# Designing a minibinder for a FecR domain protein

The target is a FecR domain-containing protein from Pseudomonadota, and its sequence here may cover just one domain. The binding site spans several β-strands and their adjoining loops.

Target: MAITTAALARCLIAATTFLIAQAATAASPIGQIKTAAGAVTVERAGASKSLAVGDRVYESDTIVTGNGTVGITFVDNSMMALGPQTRLALDQFAFDPTTHDGRFNASLSKGTLTVKSGQIVKQTPEAMRIKTPAALLGVRGTEFAVRADDAPIAQAP

Starting 64-residue binder: MIEFKIYKDKNIKYLPVDENGNRTYVFSGDKKSLEKFYKAQKDIEELPEEIKEIYKTYETLLKI

All structures and binding outcomes here come from computation, not experiment. Each trial edits the best design so far, called the reference, and is compared with it. Residues numbered up to 64 are the binder's unless marked otherwise, and higher numbers are the target's.

The starting binder pairs one strand with target residues 136–141 and another with 143–149, while a helix lies across Met79, Ala81 and Thr114.

## 1. What does I2Y/K5T/D18N do?

Computed binding goes up, and this design becomes the reference. Like the aspartate before it, Asn18 touches Ala134, but its amide can donate a hydrogen bond and now makes one to the Pro133 backbone. Tyr2 keeps only the Leu136 backbone bond, and Thr5 gives up lysine's salt bridge to Glu126. The new bond may outweigh these losses, though no edit is tested alone.

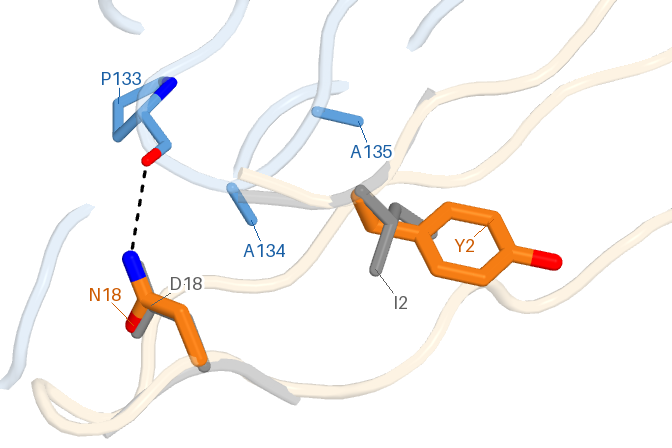
I2Y and D18N beside Pro133, Ala134 and Ala135, with old side chains gray, new ones orange and target residues blue. Each close-up shows one of several predicted models, with close polar atoms joined by dashes; the text counts only contacts that most of the models share.

## 2. How does N22Q/T60V fare?

Predicted affinity is higher, so both edits join the reference. Gln22, one carbon longer than asparagine, still touches Pro133 and Ala151 and also hydrogen-bonds to the Asp150 backbone. Next door, the Arg23 backbone gains a second bond to Asp149. On the helix, Val60 swaps a hydroxyl for a methyl and adds Thr69 to its Ala81 contact. Extra reach and better nonpolar packing could both contribute.

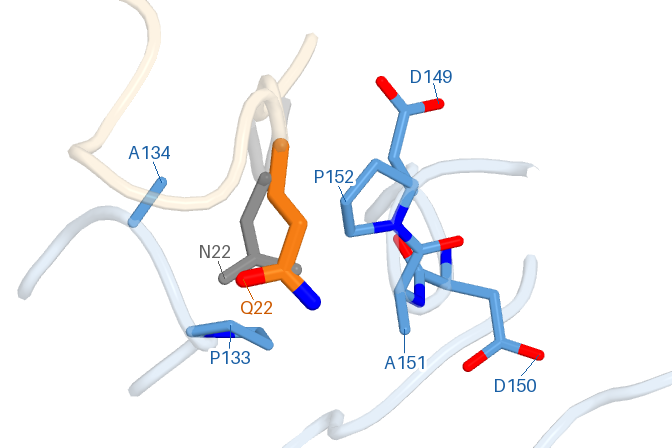
N22Q near Pro133, Asp150 and Ala151.

## 3. What follows from Y25N/E53M/T57V?

The calculation strongly disfavors it. Tyr25 paired with the Arg147 backbone and hydrogen-bonded to Asp149, whereas Asn25 makes no lasting contact. Met53 leaves Arg147 for Pro84 and Thr112, and Val57 keeps most of threonine's contacts. The binder shifts and loses its backbone bonds to Leu136, perhaps because the tyrosine helped hold the strands in place.

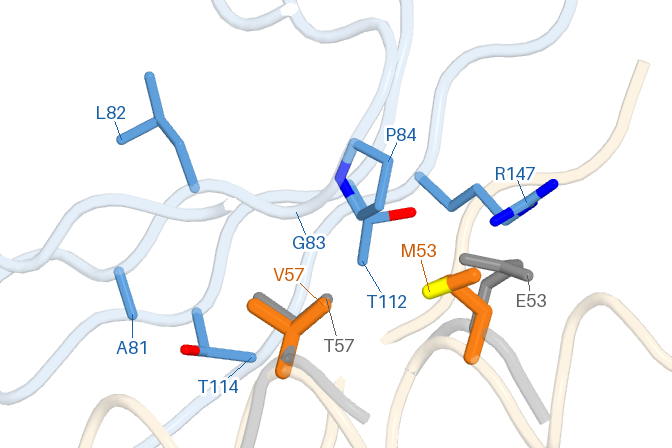
T57V and E53M among Ala81, Pro84, Thr112, Thr114 and Arg147.

## 4. Does K8D/Y58F/I64Q change the picture?

Computed binding is about the same, and the reference stays. Asp8 adds hydrogen bonds to Thr142, which lysine only touched, and Phe58 adds Phe144 to tyrosine's contacts. At the tail, Gln64 keeps isoleucine's packing and bonds to Ile72, Thr73 and Met80. Polar groups must shed water to form such bonds, which may cancel the benefit.

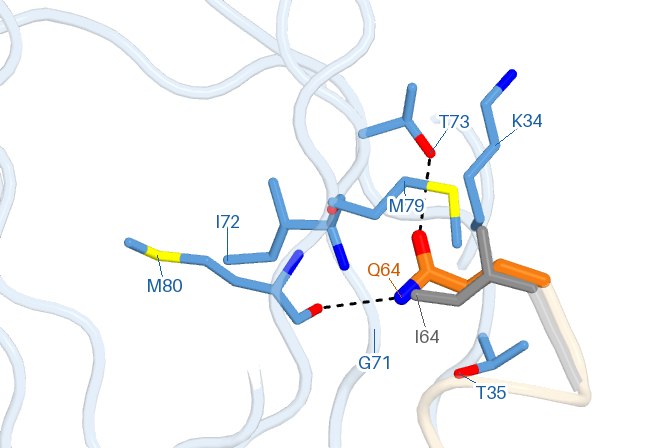
I64Q beside the target's Lys34, Ile72, Thr73, Met79 and Met80.

## 5. What about going back with Y2I/T5K/Q22N?

This brings a large predicted loss. Ile2 recovers its Ala134 backbone bond and Lys5 its Glu126 salt bridge, but Asn22 loses Asp150 and Ala151, and Arg23 loses its second bond. The salt bridge is evidently not enough, and the contacts around position 22 may matter more.

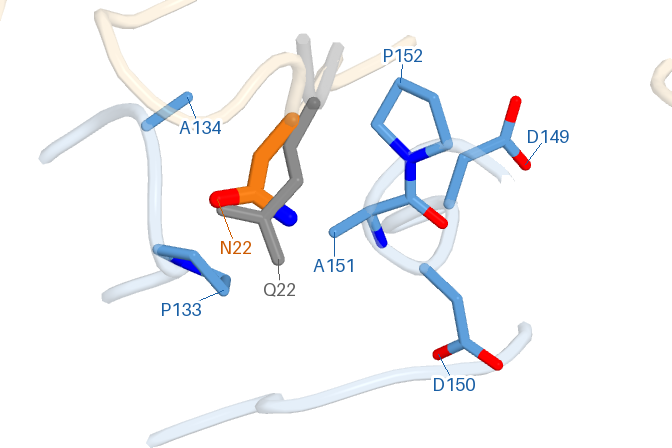
Q22N near Pro133, Asp150 and Ala151.

## 6. Where does E50N/Y58F lead?

Predicted affinity is lower. Position 50, on the helix, only grazes Arg147 before and after, while Phe58 trades Glu143 for Phe144. Since Y58F was part of a neutral trial, removing a negative charge near Arg147 is a plausible cause, though an unproven one.

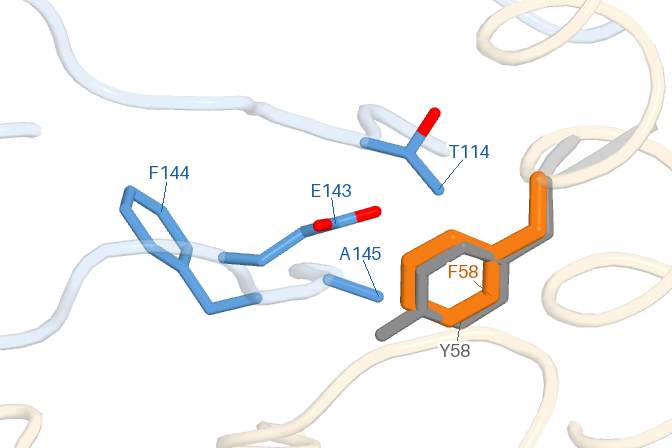
Y58F among Thr114, Glu143, Phe144 and Ala145.

## 7. What happens with R23K/E53S/I64R?

Computed binding drops sharply. Lys23 keeps just one bond to Asp149, and the short Ser53 no longer touches Arg147. Ile64 rested on Gly71, Met79 and the target's Lys34, but Arg64 finds no steady partner, and the binder moves. A positive charge may sit poorly beside that lysine.

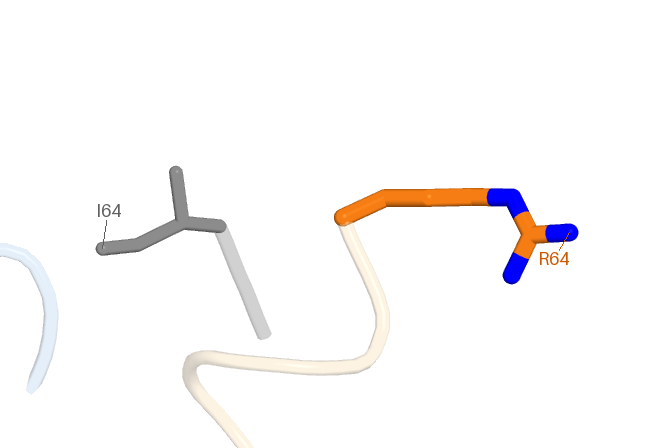
I64R, with the old binder laid onto the new pose and no target residue near enough to draw.

## 8. What comes of Y2F/Y25F/E50W?

It is expected to reduce affinity. Phe2 keeps the Leu136 backbone bond, and Trp50 leans on Arg147, which glutamate only brushed. Phe25 still pairs with Arg147 but lacks the hydroxyl that bonded to Asp149. That missing bond is a likely cost, as may be the charge removed at position 50.

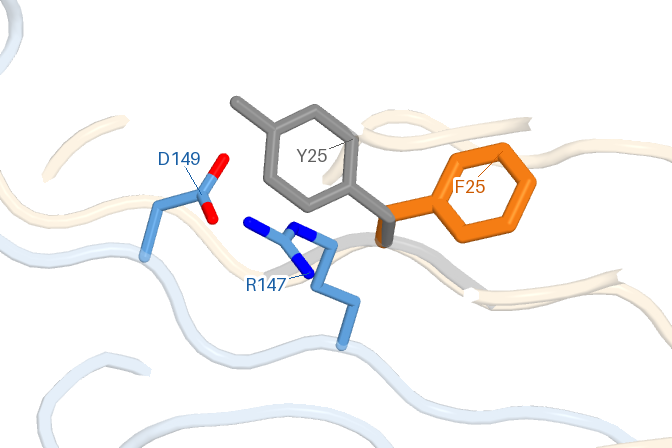
Y25F beside Arg147 and Asp149.

## 9. How does R23T/D30E turn out?

Predicted affinity is much lower. Thr23, like Lys23 earlier, holds only one of the two Asp149 bonds. Glu30 keeps a negative charge but withdraws from Glu143, and Met1 loses its hold on residues 133–135. Easing the close approach of like charges apparently cannot offset the loosening elsewhere.

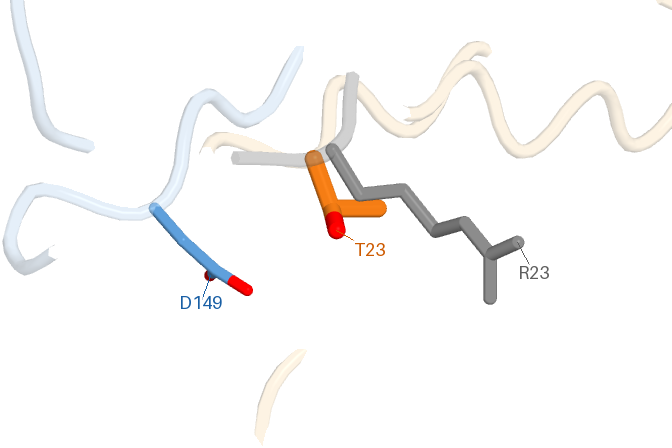
R23T beside Asp149.

## 10. What is the effect of E3H/Q41H/P48I?

It is strongly disfavored by the calculation. His3 lies against Leu136 more closely than glutamate did, and positions 41 and 48 stay off the target. Elsewhere, Gln22, Arg23 and Thr24 each lose a contact. The edited residues' contacts do not explain this, but replacing a rigid loop proline could alter the binder's shape.

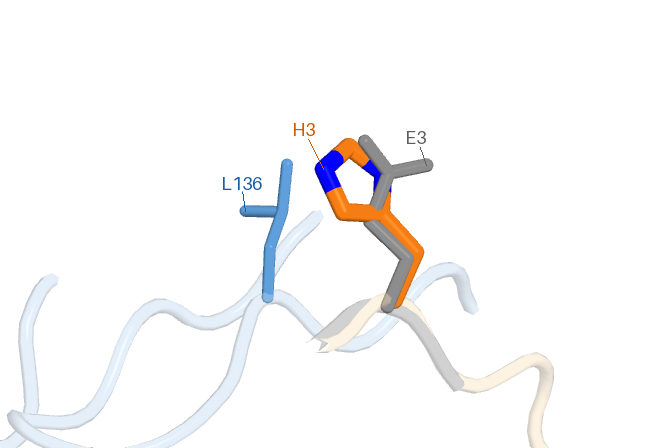
E3H beside Leu136.

## 11. What does Y2H/F27V/E53F bring?

The result is a large predicted loss. His2 and Val27 keep their backbone bonds, and Phe53 spreads from Arg147 onto Thr112, Ala145 and Val146. Tyr25, however, loses Asp149. The bulky ring at 53 may disturb that region, or the smaller Val27 may support the binder's fold less well.

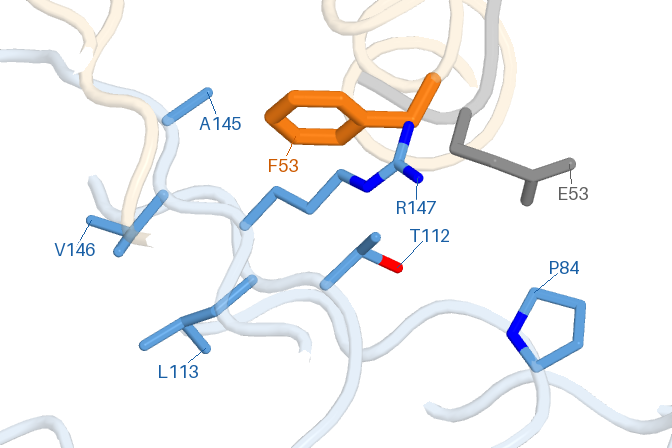
E53F among Thr112, Ala145, Val146 and Arg147.

## 12. And F27L/E53Y/V60T?

Computed binding goes down steeply. Leu27 still pairs with Ala145, Tyr53 adds Pro84 to its Arg147 contact, and Thr60 loses Thr69. Every replacement of Glu53 so far removes an acid near Arg147, a possible shared cost, though other edits always accompany it.

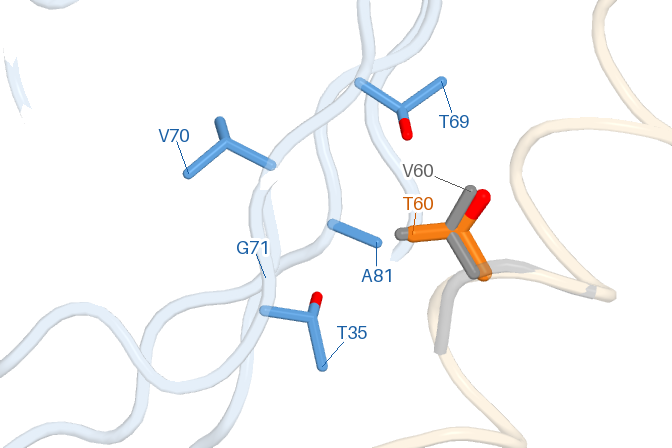
V60T near Thr69 and Ala81.

## 13. What do we get from L15V/S28K/K31R?

Predicted affinity falls a long way. The original residues only skim the target. Lys28 still skims Glu143 and Phe144, while Val15 and Arg31 lose touch. Ile6 also loses its backbone bond to Gly141, suggesting an indirect effect on strand pairing.

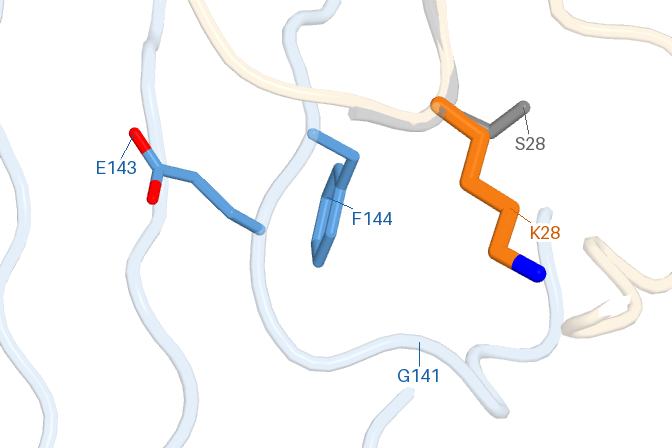
S28K near Gly141, Glu143 and Phe144.

## 14. How does the binder respond to I6L/Y7D/V26R?

Its computed binding is far weaker. Ile6 packed against Leu137, Val139 and Phe144 and bonded to the backbone of Gly138, Arg140 and Gly141. Leu6 keeps none of this, Asp7 loses Arg140, Arg26 leaves Leu137, and the pose shifts. Putting a charge into this hydrophobic patch is probably costly, so leucine alone cannot be blamed.

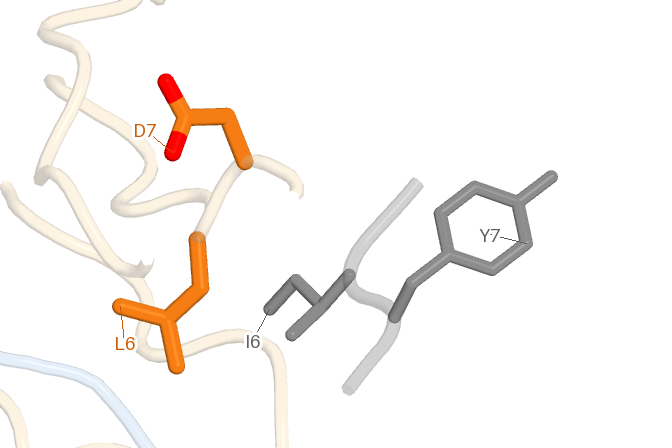
I6L and Y7D, with the old binder laid onto the new pose and no target residue near enough to draw.

## 15. What does the calculation make of E3L/Q22Y/V60S?

It predicts a large loss. Tyr22 touches more of the surrounding loops than glutamine but lacks the Asp150 hydrogen bond. The small Ser60 barely reaches Thr69 and Ala81, and Leu3 loses a faint Leu136 contact. Broader coverage at 22 seems not to repay the lost bond and packing.

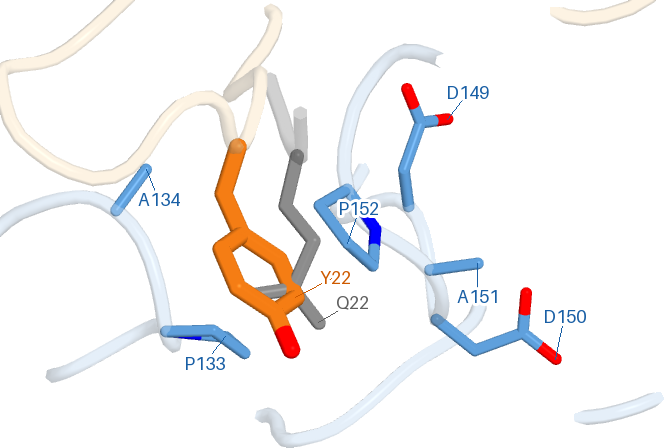
Q22Y among Pro133, Ala134, Asp150, Ala151 and Pro152.

## 16. What changes with V26M/F27S?

The pair is expected to reduce affinity greatly. Met26 keeps Leu137 and adds Arg140, and Ser27 adds a hydrogen bond to Ala145, yet Met1 comes away from residues 133–135. Valine, leucine and serine at 27 all keep the backbone pairing, so the phenylalanine ring may matter within the binder itself.

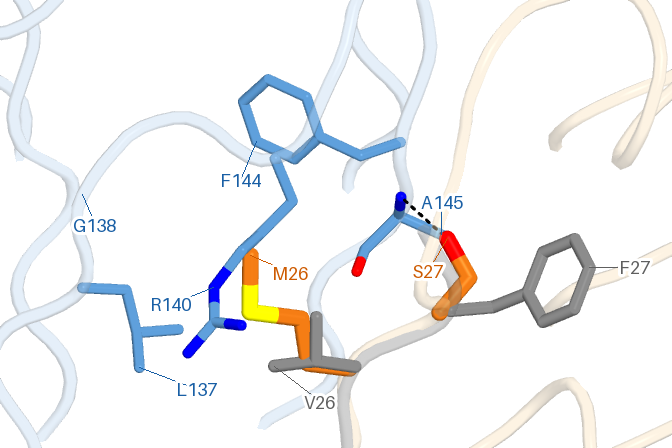
V26M and F27S near Leu137, Arg140 and Ala145.

## 17. Where does I6Q/G29A/D30E land?

Predicted affinity ends up far below the reference. Gln6 loses all of isoleucine's contacts, Ala29 loses glycine's backbone bond to Glu143, and Glu30 leaves the target. Together with Leu6, this suggests that position 6 suits a hydrophobic, β-branched side chain, a shape that favors strands.

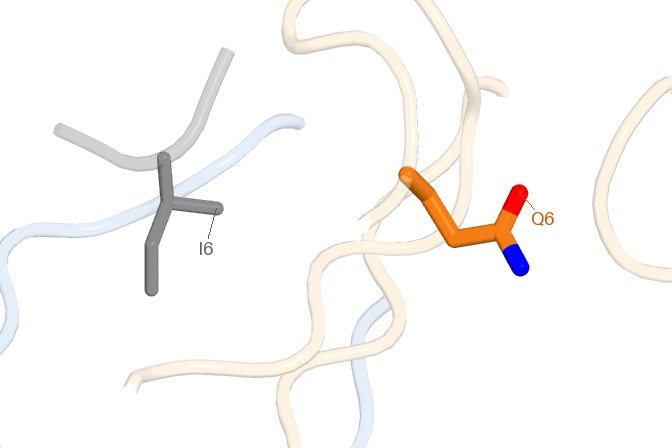
I6Q, with the old binder laid onto the new pose and no target residue near enough to draw.

## 18. What about K39E/E50N?

Computed binding goes down. Position 39 stays off the target, and Asn50 sits against Arg147 more closely than glutamate did. Contacts do not account for the decline, though all three trials that remove the charge at 50 show a predicted loss.

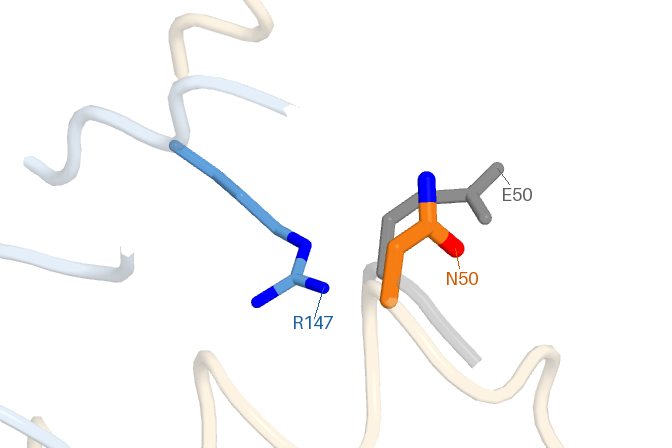
E50N beside Arg147.

## 19. What does N18T/G29S/I64L do?

The calculation disfavors it heavily. Thr18 loses the Pro133 hydrogen bond and the Ala134 contact. Ser29 keeps its backbone bond to Glu143, while Leu64 holds Gly71 and Met79 but loses the target's Lys34. Arg23 and Tyr25 each drop a bond to Asp149, so the effect seems to spread beyond the edited sites.

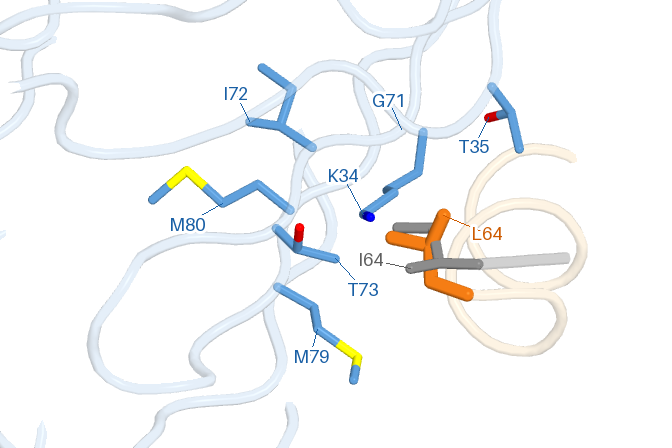
I64L near the target's Lys34, Gly71 and Met79.

## The resulting design

The best design comes from trial 2 and carries I2Y/K5T/D18N/N22Q/T60V. Its interface is confidently modelled, and its predicted affinity is higher than the starting binder's.

Final sequence: MYEFTIYKDKNIKYLPVNENGQRTYVFSGDKKSLEKFYKAQKDIEELPEEIKEIYKTYEVLLKI

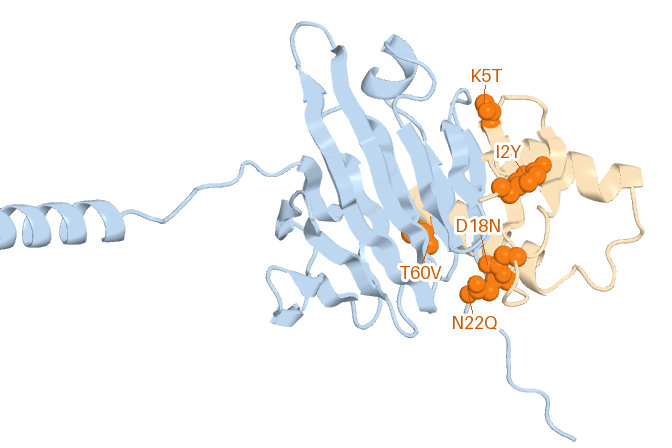
The whole final complex, with the target pale blue, the binder pale orange and side chains that differ from the start as orange spheres.

## What this target wants

Most edits came in groups, so preferences at single positions are inferences. The predictions favor two paired strands, with binder residues 2–6 along target residues 136–141 and residues 23–29 along 143–149. Between them, hydrophobic Phe4, Ile6 and Val26 cover Leu137, and Phe27 appears worth keeping.

Around the loops, they favor well-placed hydrogen-bond donors: Asn18 for Pro133, Gln22 for Asp150 and Tyr25 for Asp149, with Arg23 alongside. On the helix and tail, they favor Thr57, an aromatic ring at 58, and nonpolar Val60, Leu61 and Ile64 over the surface around Met79, Ala81 and Thr114, although Gln64 appears tolerated. Glutamates at 50 and 53 seem to suit the nearby Arg147.

The predictions argue against polar or charged residues at 6 and 26, smaller residues at 25 and 27, hydroxyl side chains at 60 and arginine at 64. They also give little reason to add contacts at the expense of strand pairing or the Asp149 hydrogen bonds.